# Nanobody design against a Butyrivibrio inorganic pyrophosphatase

The target was inorganic pyrophosphatase from an unclassified Butyrivibrio.

Target sequence: MRKEHRDPDYSDIIGKLVNCKMDRPLGSTHPRFPQMVYPVNYGYVEGIFAGDGAEQDIYLLGINEPVEEYFGRVVAVYHRLNDNEDKWIVVPDGYEITEKEILDQISFQERFFEGELYM

Starting nanobody, numbered sequentially along the chain: QVQLAETGGGLVQPGGARTLSCAASESIPFPFAMGWYRQAPGKPRELVAEIMINGFTQYGDSLKGRFTISRDNAANTVNLQMNNLAPEDTALYYCNATDEKRRRDFDYWGQGTQVTVSS

In silico complex, binder last:
Amino acid sequence: MRKEHRDPDYSDIIGKLVNCKMDRPLGSTHPRFPQMVYPVNYGYVEGIFAGDGAEQDIYLLGINEPVEEYFGRVVAVYHRLNDNEDKWIVVPDGYEITEKEILDQISFQERFFEGELYM
Amino acid sequence: QVQLAETGGGLVQPGGARTLSCAASESIPFPFAMGWYRQAPGKPRELVAEIMINGFTQYGDSLKGRFTISRDNAANTVNLQMNNLAPEDTALYYCNATDEKRRRDFDYWGQGTQVTVSS
């Protein structure tokens, strides 16, 4: 019954090279809630804005150390159904990653939301 | 439209118990944290308890373990069980929800519910 919902089209996004800034690098804690540890690099694409005027959120996967900035390729979009938010999945250019690997790595946060991964 | 709806306040005898409840509207679909603050006349607002979406809790030091916070993520509600109430617990109790959109914290506050412990 996918035709009753307008499926999002991420063809203009997936494959894009973007410059990412991590305000929540791997191993960091949330500025207000120190028990919340980020197991992956989490940040945004500077200059690309969501509908509320904030920069577009990303997970940087495939880098197993904290980084402040990274130029990488968007390989997937996680679309949250509950609050209608997108999270872009960015990896090093040429890095191969499976749907399962993506979902496992973002589950620390995304397990509390219903969502669909688009690759 | 009301974003946080508090219930459960009122007049209580010393040594008594009360449960406060707060429901978040669908405009805050999955708050990152929910909790309770209180303010007595002439005093600053202070943390009573907060609970993160992942179940971690934090309590204000003045409460000496008498209060227990719990959360129902599916119902988007938070409850505060208050036991062994004393006149010092008389205050306006505010529900707080913290939403994290685009890695920025947005706090939402209820109108407050009065708990009055007879002296």

All structures and binding effects here are model predictions, and experiments might show something different.

## Round 1

Phe56Tyr and Arg104Thr decreased predicted affinity relative to the starting design, which remained the reference. Phe56 in CDR2 had rested against target Gln35, while Arg104 in CDR3 only grazed target Asp52 and Ala54. The variant had no reliable pose, leaving it unclear whether the added hydroxyl or the lost charge mattered.

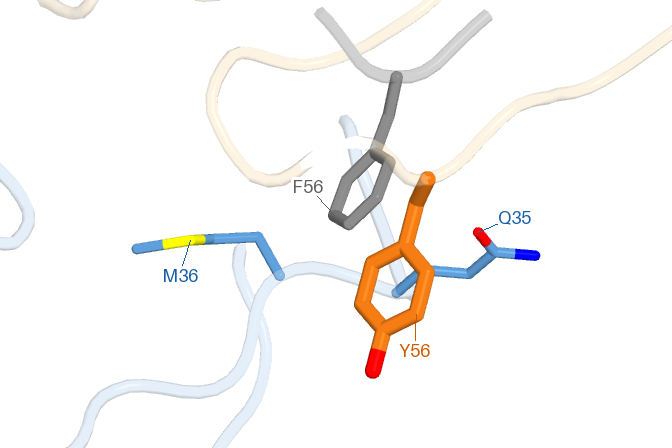
Phe56Tyr near target Gln35 and Met36, with the old side chain gray, the new one orange and target residues blue. Dashes in these pictures mark polar contacts in a single prediction; a bond that most other predictions lack is treated as absent in the text.

## Round 2

With Phe30Asn and Arg102Tyr, predicted affinity was essentially unchanged, and the reference stood. In CDR1, Phe30 had packed against target Asn82 and Phe113, whereas asparagine merely brushed Phe113. Tyr102 found no stable partner, giving up the arginine's salt bridge to target Glu85 and its packing on Ala50, Ala54 and Asp57. The contacts do not explain why these losses cost so little.

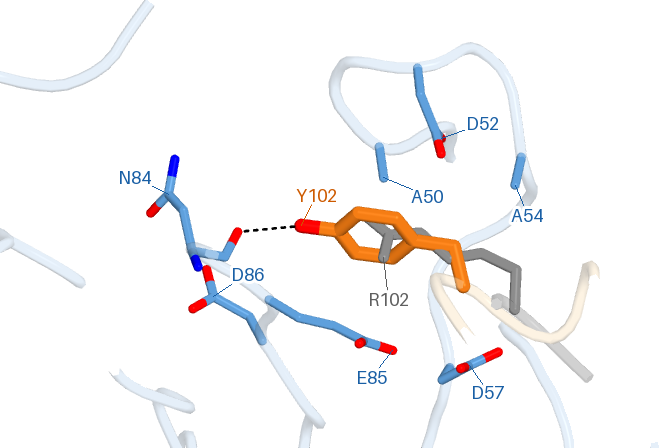
Arg102Tyr with target Ala50, Ala54, Asp57 and Glu85.

## Round 3

Phe32Leu, Ile53Leu and Glu100Asp together lowered predicted affinity. In the reference, Phe32 lay against target His30, Phe33 and Met36, Ile53 met target Phe112, and Glu100 formed a salt bridge with target Arg24 and a hydrogen bond with His30. These conservative mutations left no dependable pose. A shorter acid may have lacked the reach, but the reshaped hydrophobic side chains could equally have been responsible.

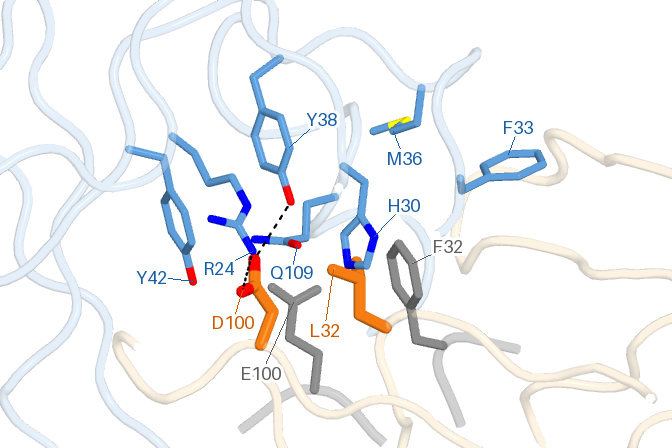
Glu100Asp and Phe32Leu near target Arg24, His30, Phe33 and Met36.

## Round 4

Predicted affinity fell with Arg104Leu and Asp107Leu, and the variant could not be placed with confidence. Asp107 in CDR3 had formed a salt bridge with target Arg32, which leucine cannot do. Arg104 had made little direct contact, although its charge may have suited the acidic surface around target Asp52.

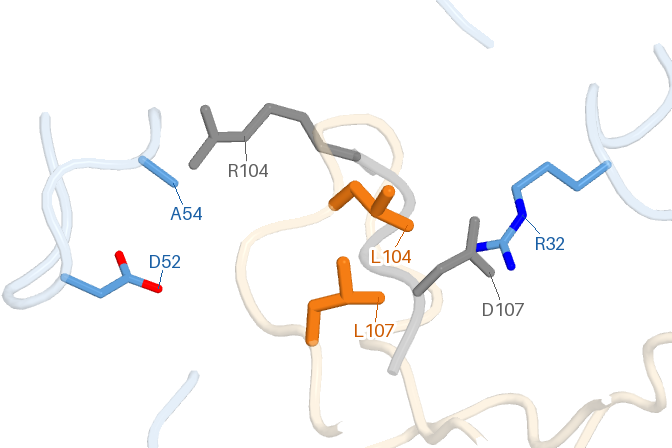
Arg104Leu and Asp107Leu with target Arg32, Asp52 and Ala54.

## Round 5

Phe30Tyr, Lys101Leu and Asp107Asn brought a decrease in predicted affinity. No trustworthy pose emerged to show whether tyrosine kept the packing on target Asn82 and Phe113. Lys101 had sat loosely beside target Asp52, Asp83 and Glu85, and Asp107 had paired with target Arg32, so the loss of complementary charges was a plausible cause.

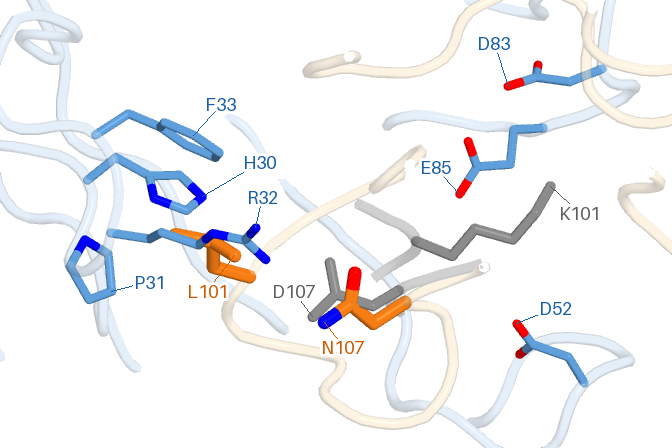
Lys101Leu and Asp107Asn, laid onto the earlier pose, near target Arg32, Asp52, Asp83 and Glu85.

## Round 6

Ile53Asn with Arg103Tyr reduced predicted affinity and left the pose uncertain. Arg103 had formed salt bridges with target Asp23 and Asp57, packed against Tyr44 and hydrogen-bonded to the Gly43 backbone. Tyrosine cannot supply that charge, and asparagine was probably a poorer partner than isoleucine for the ring of target Phe112.

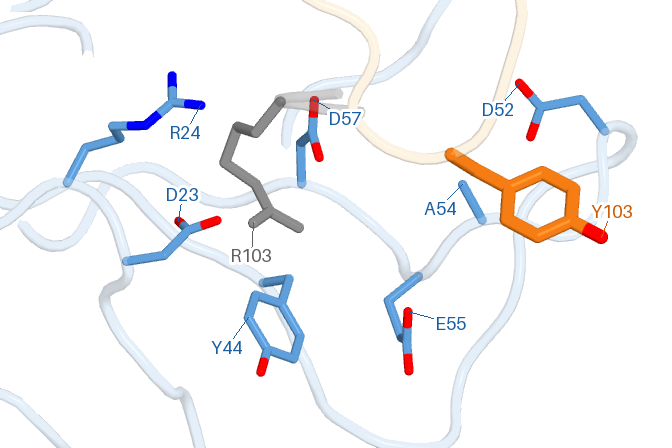
Arg103Tyr, laid onto the earlier pose, near target Asp23, Tyr44 and Asp57.

## Round 7

Thr98Ile and Asp99Lys increased predicted affinity by a large margin, and the variant became the reference. Ile98 kept the threonine's packing against target Arg32 but lost its hydrogen bond. Asp99 had lacked a stable partner, and Lys99 only just reached target Asp83. Nearby, the binder's Arg102 gained a hydrogen bond to the backbone of target Asp86.

Such modest contact changes hardly explain the gain. Reversing a charge may have made CDR3 more compatible with the acidic surface, but neither mutation was tested alone.

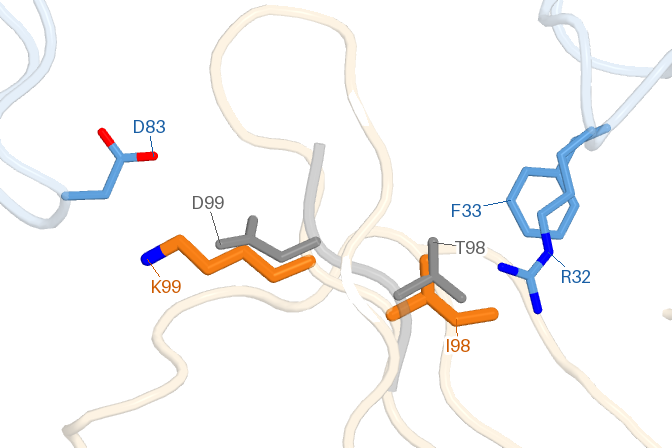
Thr98Ile and Asp99Lys with target Arg32, Phe33 and Asp83.

## Round 8

Glu50Asp, Phe56Trp and Asp107Leu sharply decreased predicted affinity. Glu50 had lightly touched target Phe33, Phe56 had leaned on target Gln35, and Asp107 had still paired with target Arg32. Losing that salt bridge or crowding in a tryptophan could have hurt, but without a credible pose the cause stayed open.

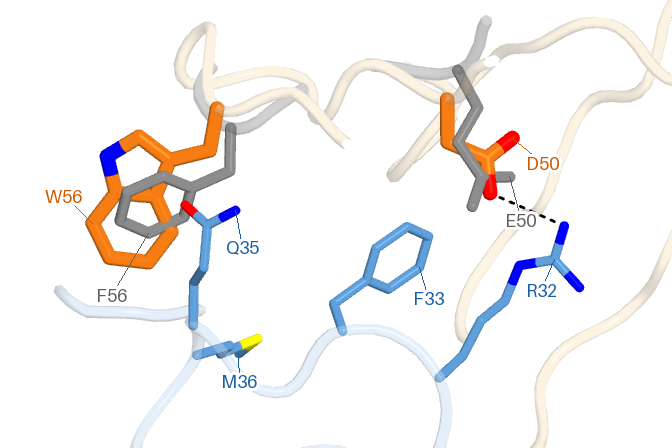
Phe56Trp and Glu50Asp near target Arg32, Phe33, Gln35 and Met36.

## Round 9

Predicted affinity dropped with Phe30Val, Glu50Asn and Ile53Ser. Val30 met target Phe112 instead of Asn82 and Phe113, Ser53 stayed on Phe112, and Asn50 packed against target Phe33. The binder's Asn54, however, lost Phe112. Its Glu100 traded target Arg24 and His30 for Arg80 and Tyr42, ending up close to the like-charged Asp57. The smaller side chains may have let the nanobody settle less favorably.

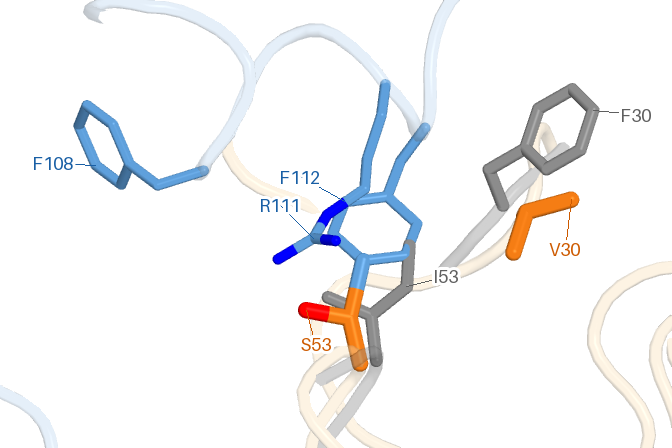
Phe30Val and Ile53Ser, with the old binder laid onto the new pose, near target Phe108, Arg111 and Phe112.

## Round 10

Phe32Arg and Arg103Gln caused a large decrease in predicted affinity. The binder's new Arg32 retained the packing on target His30, Phe33 and Met36 and added a hydrogen bond to Gln109. Gln103, by contrast, scarcely reached target Asp23, losing the salt bridges to Asp23 and Asp57 and the hydrogen bonds to Arg24 and Gly43. The binder's Arg102 moved from target Asp52 and Glu85 toward Tyr44 and Glu55. Losing the arginine at 103 seemed the likelier cause.

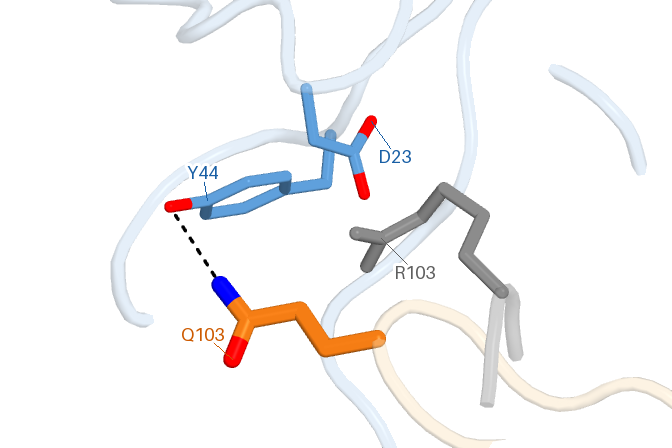
Arg103Gln, with the old binder laid onto the new pose, beside target Asp23 and Tyr44.

## Round 11

Asn54Met and Glu100Tyr lowered predicted affinity. Met54 kept the contact with target Phe112 and added Met36. Tyr100 packed against target His30 and hydrogen-bonded to Tyr38, but gave up the Arg24 salt bridge and His30 hydrogen bond. The binder's Arg103 also lost packing on target Arg24 and Asp57, while its Lys101 gained a salt bridge to Asp52. The new contacts apparently could not replace those organized around the glutamate.

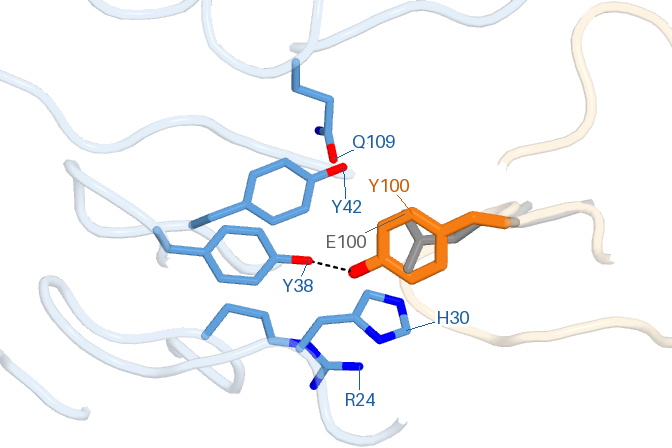
Glu100Tyr with target Arg24, His30 and Tyr38.

## Round 12

Ala33Ile, Phe56Leu and Arg102His raised predicted affinity, giving a new reference with a shifted pose. Ile33 stayed against target Phe33, and Leu56 extended its contacts from target Gln35 to Phe33 and Met36. His102 left the arginine's site by target Asp52 and Glu85 to nestle against Asp23, Tyr42, Gly43, Tyr44 and Asp57, hydrogen-bonding to Asp23 and the Gly43 backbone. A compact polar ring seemed to suit this site, which the binder's Arg103 had previously occupied.

Framework Tyr37 gained a hydrogen bond and Glu50 a salt bridge to target Arg32, while the binder's Ile98 and Phe32 lost target Arg32 and Phe33, respectively. With so much rearranged, no single mutation could be credited.

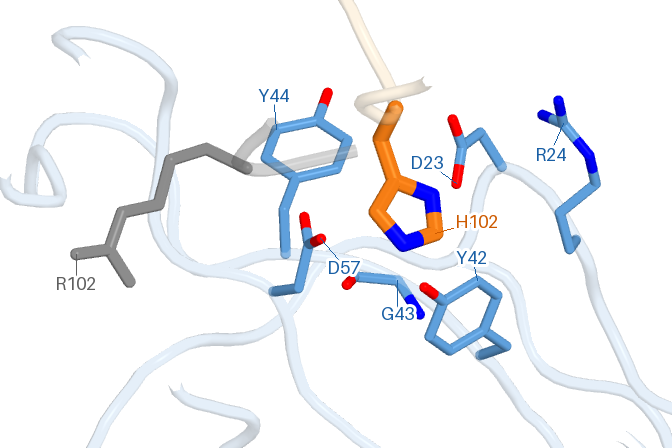
Arg102His, with the old binder laid onto the new pose, among target Asp23, Tyr42, Gly43, Tyr44 and Asp57.

## Round 13

Ile53Val and Gln58Asn left predicted affinity about level, and the reference was kept. Val53 still met target Phe112 and Phe113, suggesting that a smaller branched side chain sufficed. Asn58 in CDR2 stayed against target Phe33 but lacked the glutamine's hydrogen bond to the backbone of target Arg32.

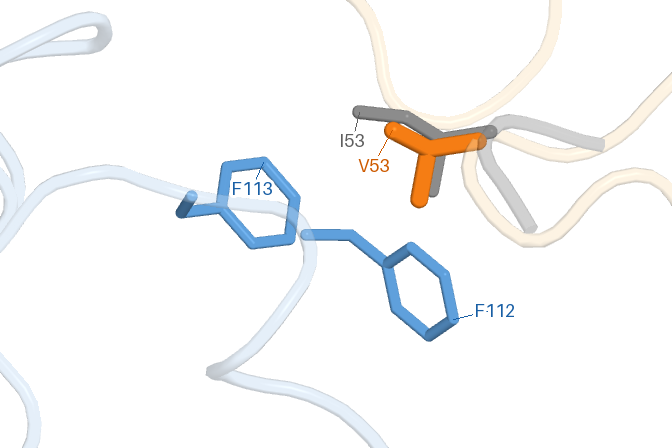
Ile53Val beside target Phe112 and Phe113.

## Round 14

Predicted affinity fell steeply with Ile33Lys, Arg103Thr and Arg104Tyr, and no convincing pose remained. Ile33 had packed against target Phe33, where a charge was probably unwelcome. Arg103, since the shift, had lain on target Tyr44 with salt bridges to Glu46 and Glu55, which threonine cannot form. Arg104 had only skimmed target Gly53 and Ala54.

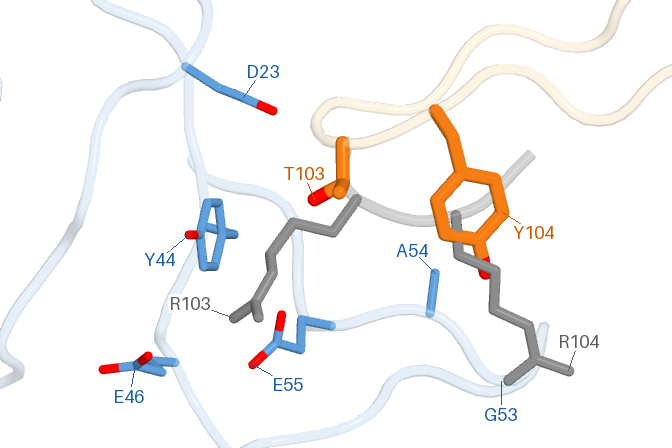
Arg103Thr and Arg104Tyr near target Tyr44, Glu46, Gly53, Ala54 and Glu55.

## Round 15

Gln58Asn and Lys101Arg increased predicted affinity, and both were carried into the reference. This time Asn58 kept both the backbone hydrogen bond to target Arg32 and the packing on Phe33. Arg101 preserved the lysine's salt bridges to target Asp52, Asp57 and Glu85, adding packing on Glu85 and a hydrogen bond to the Glu55 backbone, though it approached the like-charged Lys87. The binder's Lys99 gained a salt bridge to target Asp52, and its Phe32 lost Met36.

Since Gln58Asn had brought no gain alongside Ile53Val, the broader hydrogen-bonding head of Arg101 was the likelier contributor.

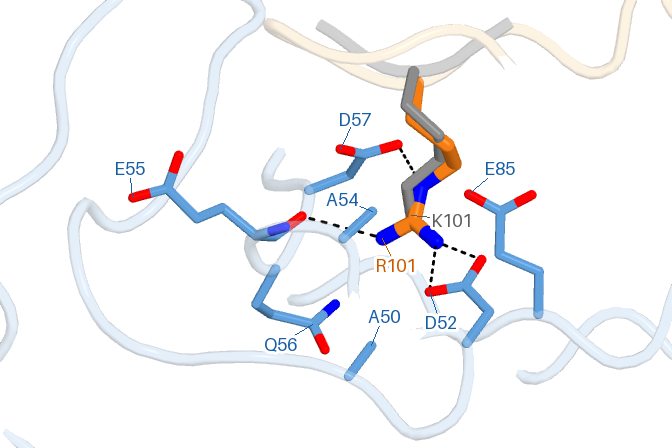
Lys101Arg among target Asp52, Ala54, Glu55, Asp57 and Glu85.

## Round 16

Phe30Glu and Leu56Tyr made no appreciable difference to predicted affinity and were not retained. Glu30 still packed against target Phe113 and hydrogen-bonded to Asn82 and the Glu114 backbone, while Tyr56 kept target Gln35 and Met36. The binder's Lys99 gained contact with target Asp83, but Tyr37 lost its hydrogen bond to Arg32. Gains and losses may have balanced.

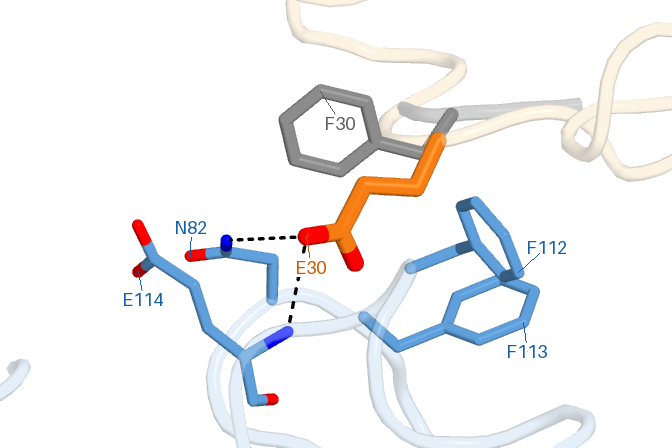
Phe30Glu near target Asn82, Phe113 and Glu114.

## The final design and the target's preferences

The best design came from round 15 and carried Ala33Ile, Phe56Leu, Gln58Asn, Thr98Ile, Asp99Lys, Lys101Arg and Arg102His. Its predicted affinity was far above that of the start, and its interface was modelled with confidence.

Final sequence: QVQLAETGGGLVQPGGARTLSCAASESIPFPFIMGWYRQAPGKPRELVAEIMINGLTNYGDSLKGRFTISRDNAANTVNLQMNNLAPEDTALYYCNAIKERHRRDFDYWGQGTQVTVSS

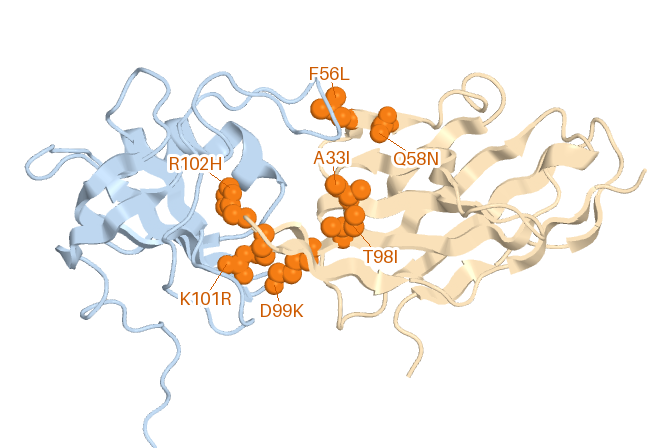
The final complex, with the target pale blue, the binder pale orange and side chains that differ from the start as orange spheres.

The predictions favored a largely basic CDR3 against the target's acidic loops: Lys99 by Asp52, Arg101 among Asp52, Asp57 and Glu85, and Arg103 by Glu46 and Glu55. Between these, they favored a compact polar ring at binder position 102, beside target Asp23 and Tyr44, and glutamate at 100 to reach target Arg24 and His30.

Elsewhere, the predictions favored hydrophobic side chains at binder positions 33, 52 and 56 around target Phe33 and Met36, and isoleucine or valine at 53 against target Phe112 and Phe113. Binder Tyr37, Glu50 and Asn58 supplied polar partners for target Arg32. Positions 30 and 56 tolerated some variety.

The changes to avoid were replacing the binder's Glu100, Arg103 or Arg104, neutralizing Asp107 while it paired with target Arg32, and making position 53 polar. Each was tried only alongside other mutations, but every design carrying one had lower predicted affinity.